Scientist: Which surface of the DNA repair protein MmcB-related protein from Alphaproteobacteria does this 74-residue minibinder cover?

The target is: MSDDIAASVSDADSRPGKPGLPAGPEDPGLPAGGAPPIFRGVRRALAMRGYASLTEFRLASGRRADVLAIDEAGGILIIEVKSGVPDFRSDQKWREYRDWCDAFYFAVDDGFPTELIPPDCGVMVADAYGAEILREAPVTKLAAARRKTLLLRAAMTGAGRLHRIEDPMFTQM

The starting binder is: SSEEELAELEREEARILAKIAEVEAKVERLSGELRAYKRAGDKALAEYTFGHVEFHTRVVEKLKGMRAEVRARM

Predicted complex (target, then binder):
């Protein structure tokens, strides 16, 4: 939406007397109201499969993936959470996410008619407690250069979010 | 062809049945853990584990519905 074009970073939040922040990826932070409960189940299931994850992850294209997941081998998943059939049908831009991951999944609740999901996408059913993969996504490995860029952005996003959690006074200054 | 279509439906049914077995095993394991937590008096962990049991039970029911739809197309 905003700032989705530039890979460069500006320090627009500098204040007098405050140390300048190093340049880093543009990270809008997490929603104030927290993620919907289904995200908790998705991320727990991903962790059980060896994936660390980030929510609301900004891609270089400027789009925000609901969940980006990475494992120790550098594998990259994107999971898009759909709240219902109208949400799914109104969004046709999910095809772009397949260019930014090795495998792409939709995550839906158990009431969702999963036959509507294209057969070349992975499917998870999830709630606040867990998730089950009902259909494994086909794997199309990312080119090495894009993989490196995505992993670096994920590392910078994760590290930046952790720093802000550990030192809230820093971001208030 | 209808032969290729039936073969695809049979493969889909096999995938669903395998997933049902996998999730049913999770329900059994989690149910055992739930009973142990109840015996130990760990109400918080019992309540949490019960949520997992309920979720996976609903997943089994969904998978059984999906299998029924595949069989109806055969």
């Amino acid at each position: 939406m905003s700032d989705d074009i530039a890979a460069s970073v500006s320090d627009a939040d500098s204040r007098p007397g405050k140390p300048g922040l190093p340049a880093g990826p543009e990270d809008p932070g997490l929603p104030a109201g927290g993620a919907p409960p289904i995200f908790r189940g998705v991320r727990r299931a991903l962790a059980m499969r060896g994936y660390a994850s980030l929510t609301e992850f900004r891609l270089a294209s400027g789009r925000r993936a609901d969940v980006l997941a990475i494992d120790e081998a550098g594998g990259i998943l994107i999971i898009e959470v759909k709240s219902g059939v109208p949400d799914f049908r109104s969004d046709q831009k999910w095809r772009e996410y397949r260019d930014w991951c090795d495998a792409f999944y939709f995550a839906v609740d158990d009431g969702f008619p999963t036959e509507l999901i294209p057969p070349d996408c992975g499917v998870m059913v999830a709630d606040a407690y867990g998730a089950e993969i009902l259909r494994e996504a086909p794997v199309t490995k990312l080119a090495a250069a894009r993989r490196k860029t995505l992993l670096l952005r994920a590392a910078m996003t994760g590290a930046g979010r952790l720093h802000r959690i550990e030192d809230p006074m820093f971001t208030q200054m | 062809s209808s032969e290729e279509e039936l073969a695809e439906l049979e493969r889909e049914e096999a995938r669903i049945l395998a997933k049902i077995a996998e999730v049913e095993a999770k329900v059994e394991r989690l149910s055992g853990e739930l009973r142990a937590y109840k015996r130990a008096g760990d109400k918080a962990l019992a309540e949490y584990t019960f949520g997992h049991v309920e979720f996976h039970t609903r997943v089994v029911e969904k998978l059984k519905g999906m299998r029924a739809e595949v069989r109806a197309r055969m």

Colleague: Its two helices cover the target's strands from Val125 to Leu134, the loop at Asp110 and the helical residue Arg44. All structures here are predicted, and the outcomes are computed from them rather than measured. Each design is compared with the incumbent, the best so far.

Scientist: What do the binder replacements Glu22Gln and Phe55Met do?

Colleague: The design ranks far worse, with no reliable pose. In the incumbent, Glu22 on helix 1 sits near the like-charged target Glu132, while Phe55 on helix 2 rests on target Val125, Ala126, Asp127, Gly130 and Ala131. Losing that broad ring may outweigh any relief of repulsion.

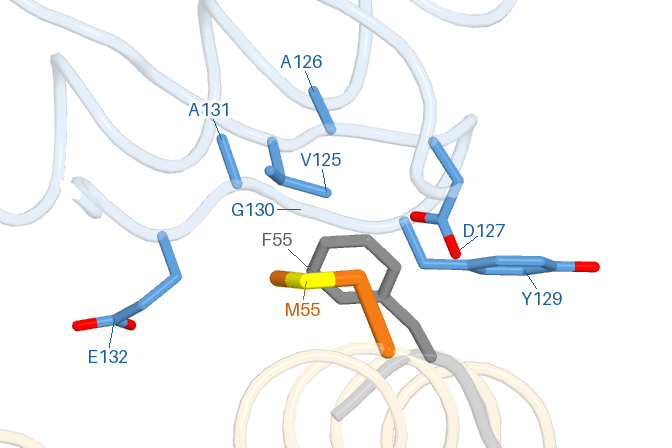
Phe55Met, old side chain gray and new orange, with target residues including Val125, Asp127 and Gly130 in blue. These views use one predicted model apiece and draw its polar contacts as dashes; the discussion ignores those that don't recur across predictions.

Scientist: And Lys26Gln with Arg58Phe?

Colleague: They are predicted to be very harmful, leaving the binder's placement uncertain. Lys26 originally forms a salt bridge with target Glu132, and Arg58 with target Asp110 and Asp127. Neutral side chains cannot supply those bridges.

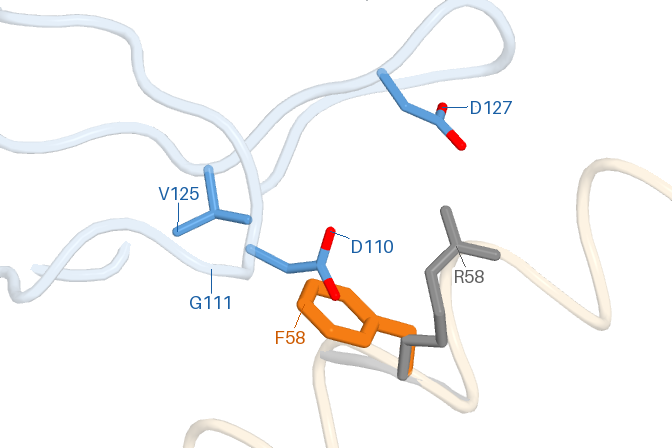
Arg58Phe overlaid on the earlier pose, near target Asp110 and Asp127.

Scientist: What about Gly51Gln with Arg58Glu?

Colleague: That is far inferior by the score, and no dependable pose emerges. Glutamine adds bulk where Gly51 grazes target Tyr129, and Glu58 would face the target's two aspartates, probably turning attraction into repulsion.

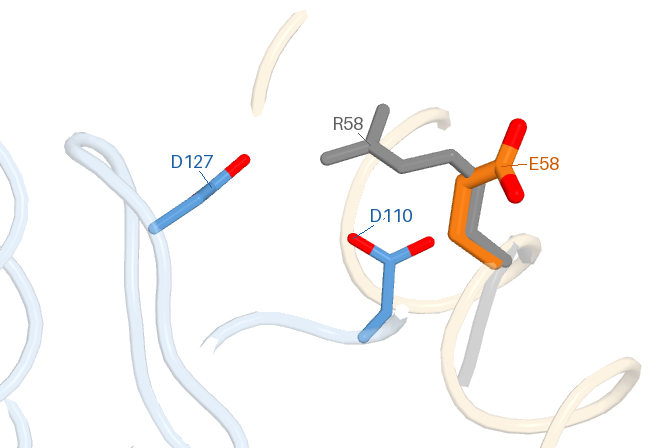
Arg58Glu overlaid on the earlier pose, near target Asp110 and Asp127.

Scientist: And Gly51Glu with Arg58Trp?

Colleague: It also ranks far worse, without a convincing pose. Tryptophan offers surface but no charge to pair with the aspartates, though the replacement at 51 may share the blame.

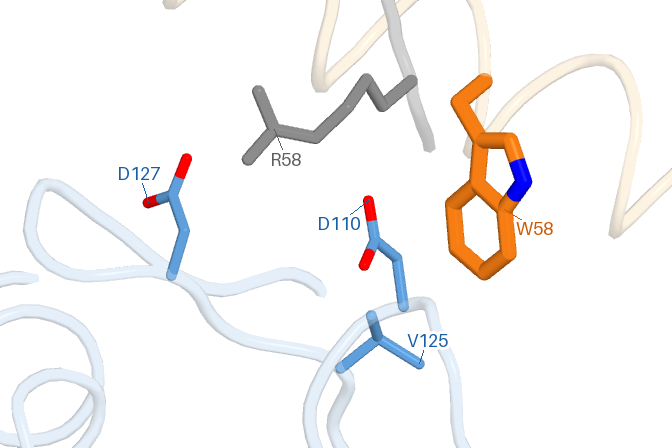
Arg58Trp beside target Asp110, Val125 and Asp127.

Scientist: What does Val23Ala do on helix 1?

Colleague: It is expected to reduce affinity. Valine leans on target Glu132, whereas alanine makes no lasting contact. Glu132 also loses its hydrogen bond with binder His56 and its salt bridge with binder Lys19, which turns to target Glu136. Valine may help hold this polar network together.

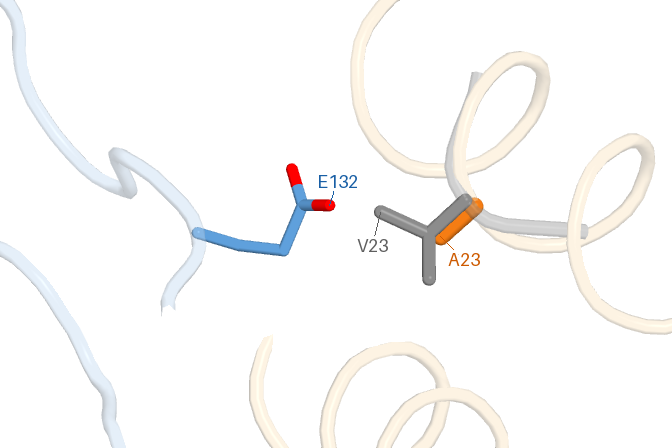
Val23Ala beside target Glu132.

Scientist: How about Glu47Asp on helix 2?

Colleague: It is predicted to be harmless, ranking about level, and is not kept. Neither acid engages the target steadily. Binder Met66 loses contact with target Leu134, at no evident cost.

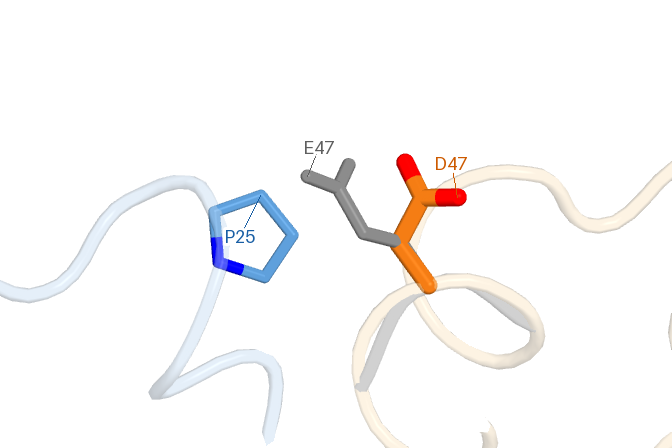
Glu47Asp near target Pro25, with the old binder overlaid on the new pose.

Scientist: And Tyr48Lys with Gly65Val?

Colleague: This design ranks worse. Tyr48 lies against target Arg44 and hydrogen-bonds to it; lysine instead meets target Tyr129, and the pose shifts. Repulsion from Arg44 is a plausible cause. Position 65 has no stable contact either way, but its effect is not isolated.

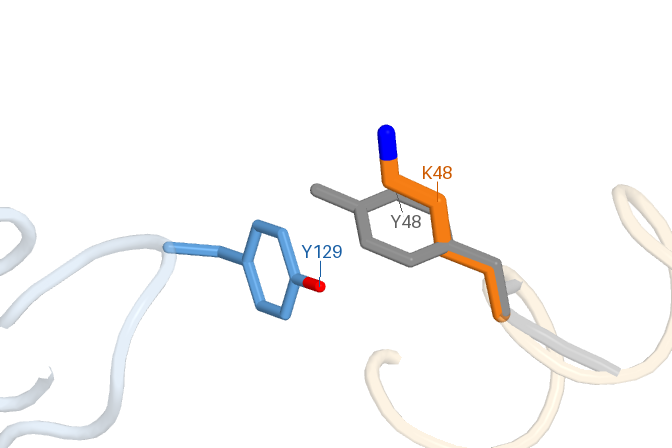
Tyr48Lys near target Tyr129, with the old binder overlaid on the new pose.

Scientist: What about Glu24Arg with Tyr48Glu?

Colleague: The pair is predicted to be helpful, and both enter the incumbent. Glu48 trades tyrosine's hydrogen bond for a salt bridge with target Arg44 and rests against target Tyr129. Binder Lys19 gains packing with target Glu132, and binder Val59 takes over from Lys62 against target Val125. Position 24 has no steady contact before or after, so charge pairing at 48 is the likelier, though unproven, explanation.

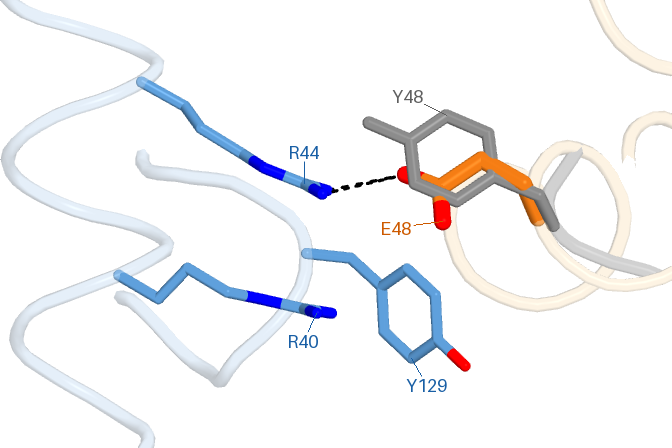
Tyr48Glu beside target Arg40, Arg44 and Tyr129.

Scientist: How do Val23His and Phe55Tyr fare?

Colleague: They are inferior by the score. His23 adds a hydrogen bond to target Glu132, and Tyr55 bonds to the backbone of target Ala131 and Glu132. But the pose shifts, the ring leaves target Val125 and Ala126, and binder Lys26 and His56 lose their polar links to Glu132. The new bonds apparently fail to compensate.

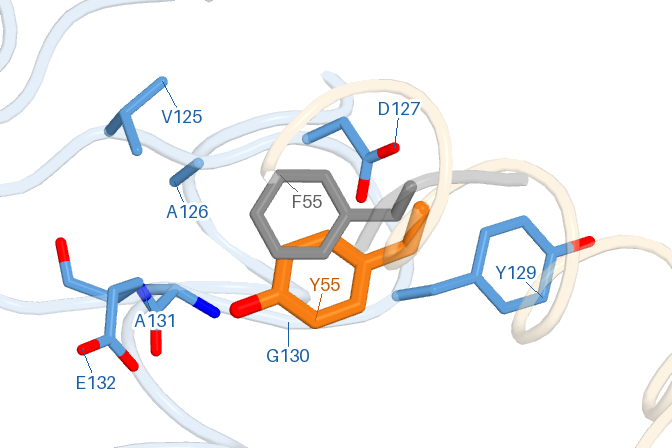
Phe55Tyr beside target Val125, Ala126, Ala131 and Glu132.

Scientist: And Phe55Arg alone?

Colleague: It is expected to reduce affinity sharply, and no trustworthy pose remains. A flexible, charged chain seems a poor substitute for a flat ring lying across the target's small strand residues, even with target Asp127 nearby.

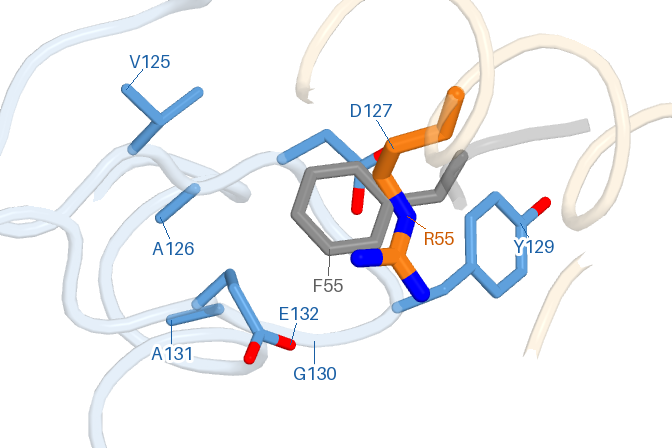
Phe55Arg beside target Val125, Asp127 and Gly130.

Scientist: What does Glu47Asp do in this incumbent?

Colleague: It ranks about the same, so Glu47 stays. Either acid only brushes target Tyr129, which may be why length matters little.

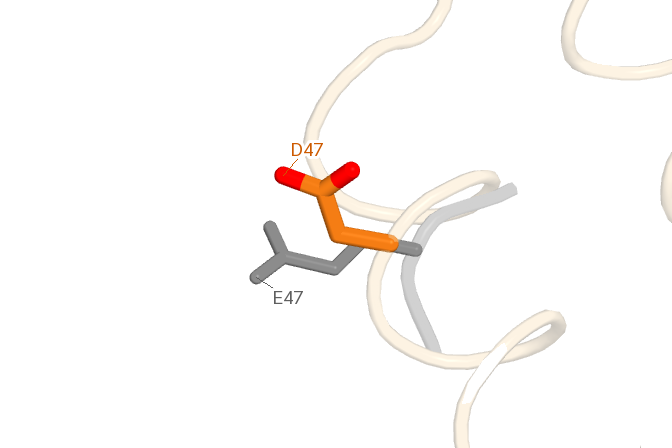
Glu47Asp, with no target residue close enough to draw.

Scientist: And Lys26Arg with Glu48Gln?

Colleague: Together they are predicted to be very harmful. Arg26 keeps the salt bridge with target Glu132 but not the packing, and binder Lys19 loses both with that residue. Neutral Gln48 gives up the bridge to target Arg44 and scarcely reaches target Tyr129. Either set of losses could matter.

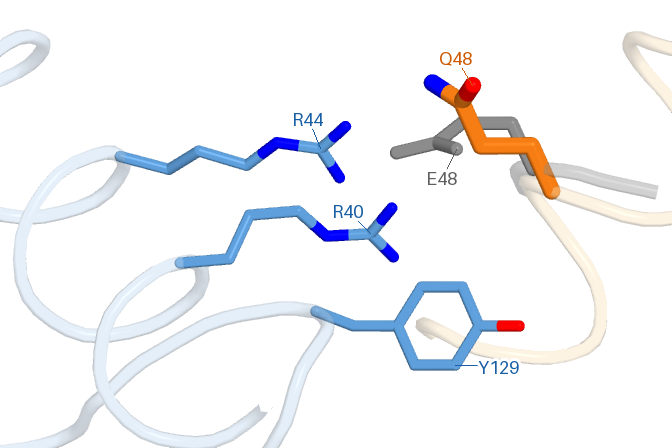
Glu48Gln beside target Arg40, Arg44 and Tyr129.

Scientist: What about His52Gln on helix 2?

Colleague: It is superior by the score and joins the incumbent. Histidine and glutamine both sit against target Tyr129, so the contacts do not explain the gain.

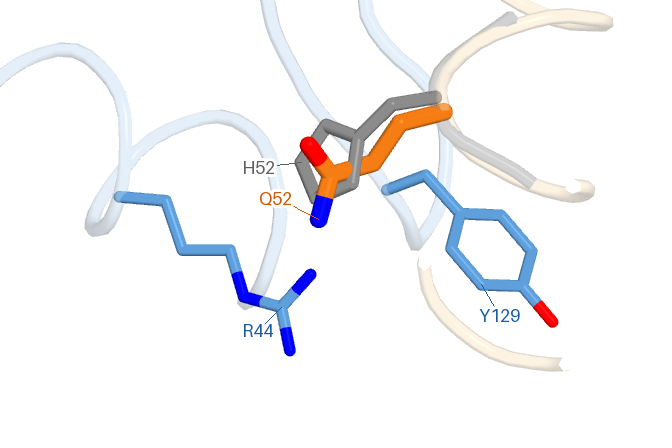
His52Gln beside target Arg44 and Tyr129.

Scientist: And Gly51Leu with His56Lys?

Colleague: That design ranks far worse and cannot be placed reliably. Leucine may crowd target Tyr129, which glycine just skims. Lysine, despite its complementary charge, may not reproduce histidine's packing and hydrogen bond with target Glu132.

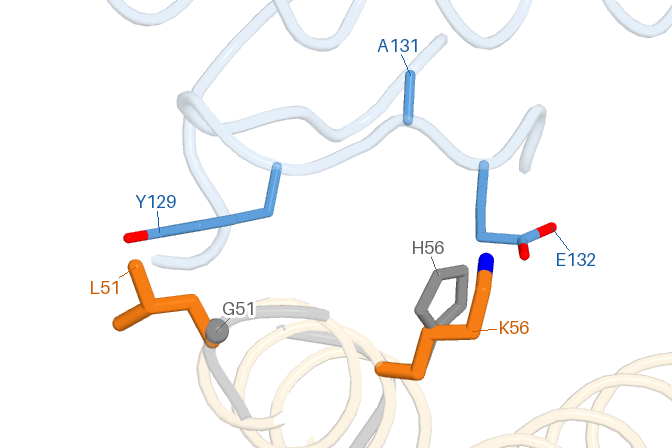
His56Lys and Gly51Leu overlaid on the earlier pose, near target Tyr129, Ala131 and Glu132.

Scientist: How about Glu22Pro with Phe55Tyr?

Colleague: A large drop in affinity is expected. Proline removes the like charge near target Glu132 but probably distorts helix 1, where Lys19 loses its bridge and packing with Glu132. Tyr55 hydrogen-bonds to the backbone of target Val125 and Glu132, yet lacks phenylalanine's packing against Val125. The two effects cannot be separated.

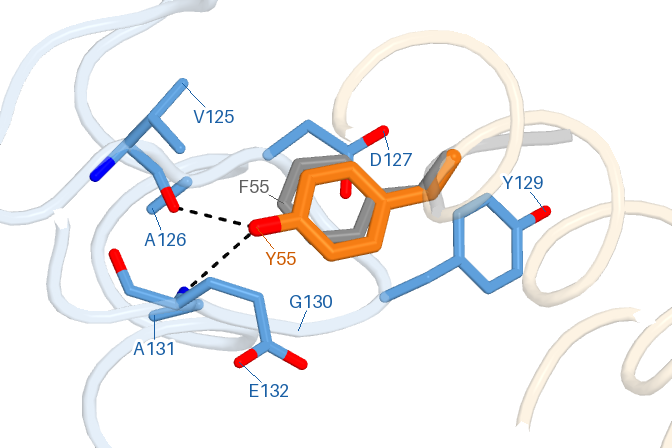
Phe55Tyr beside target Val125, Ala131 and Glu132.

Scientist: And Phe55Glu with Val59Ile?

Colleague: They are far inferior by the score, with no credible pose. Glutamate removes the ring and would bring negative charge near target Asp127. Isoleucine adds bulk where valine meets target Val125 and Glu132, which may also contribute.

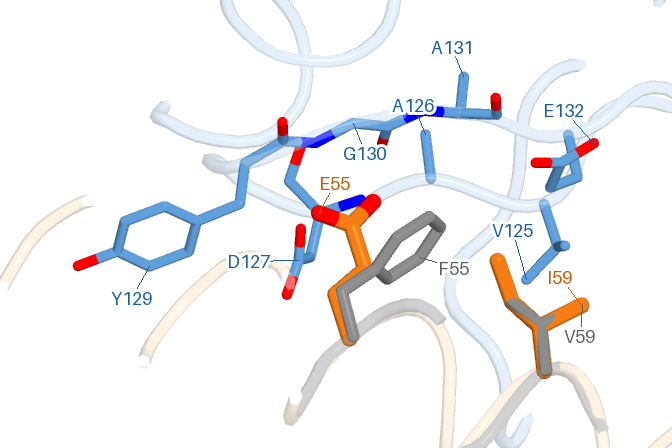
Phe55Glu and Val59Ile overlaid on the earlier pose, near target Val125, Asp127 and Glu132.

Scientist: What does Phe55Val do?

Colleague: It ranks far worse. Valine still touches target Asp127 and Gly130 but no longer reaches Val125, Ala126 or Ala131. Being hydrophobic appears insufficient without the ring's breadth.

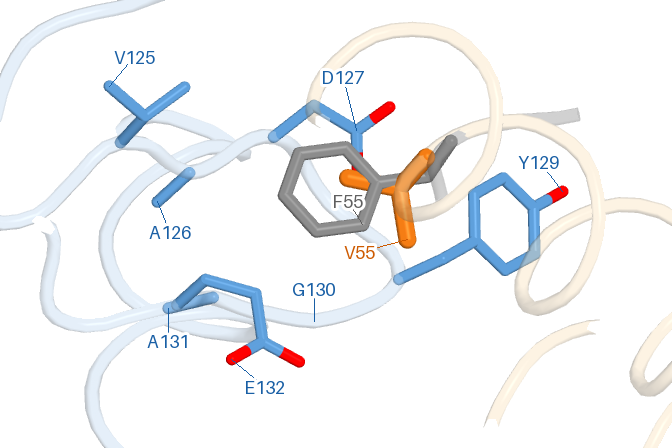
Phe55Val beside target Val125, Ala126, Asp127, Gly130 and Ala131.

Scientist: Which design is best overall?

Colleague: The one carrying Glu24Arg, Tyr48Glu and His52Gln, which ranks far better than the start and has a confidently predicted interface.

Its sequence is: SSEEELAELEREEARILAKIAEVRAKVERLSGELRAYKRAGDKALAEETFGQVEFHTRVVEKLKGMRAEVRARM

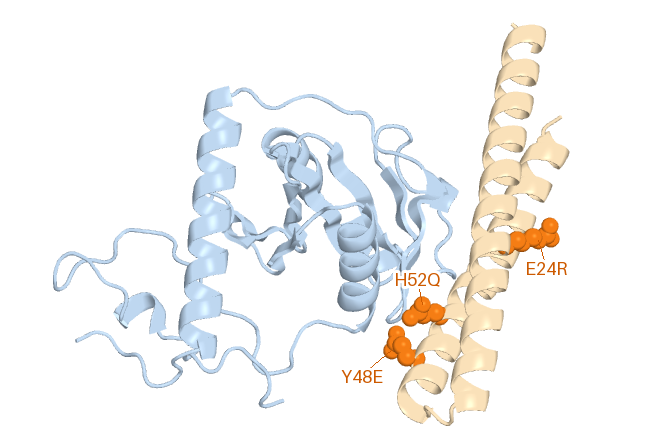
The final complex, target pale blue and binder pale orange, with side chains that differ from the start as orange spheres.

Scientist: So what does this target want from a binder?

Colleague: The predictions favor phenylalanine at binder position 55, spread across the strands, with complementary charges around it. Arg58 pairs with target Asp110 and Asp127, and Glu48 with target Arg44 and, in the final model, Arg40, although neither position is varied alone. Target Glu132 is held by binder Lys19, Lys26 and His56, flanked by Val23 and Val59. Glutamine is preferred to histidine at 52, beside target Tyr129. Binder Lys62 bonds to the backbone of target Asp110 and Phe112, while the binder's hydrophobic Leu63 and Met66 cover target Leu134.

The predictions disfavor valine or arginine at 55 and alanine at 23. From paired replacements, and so less certainly, they also argue against methionine, tyrosine or glutamate at 55, losing the charge at 48 or 58, bulk at 51, lysine at 56 and proline within helix 1.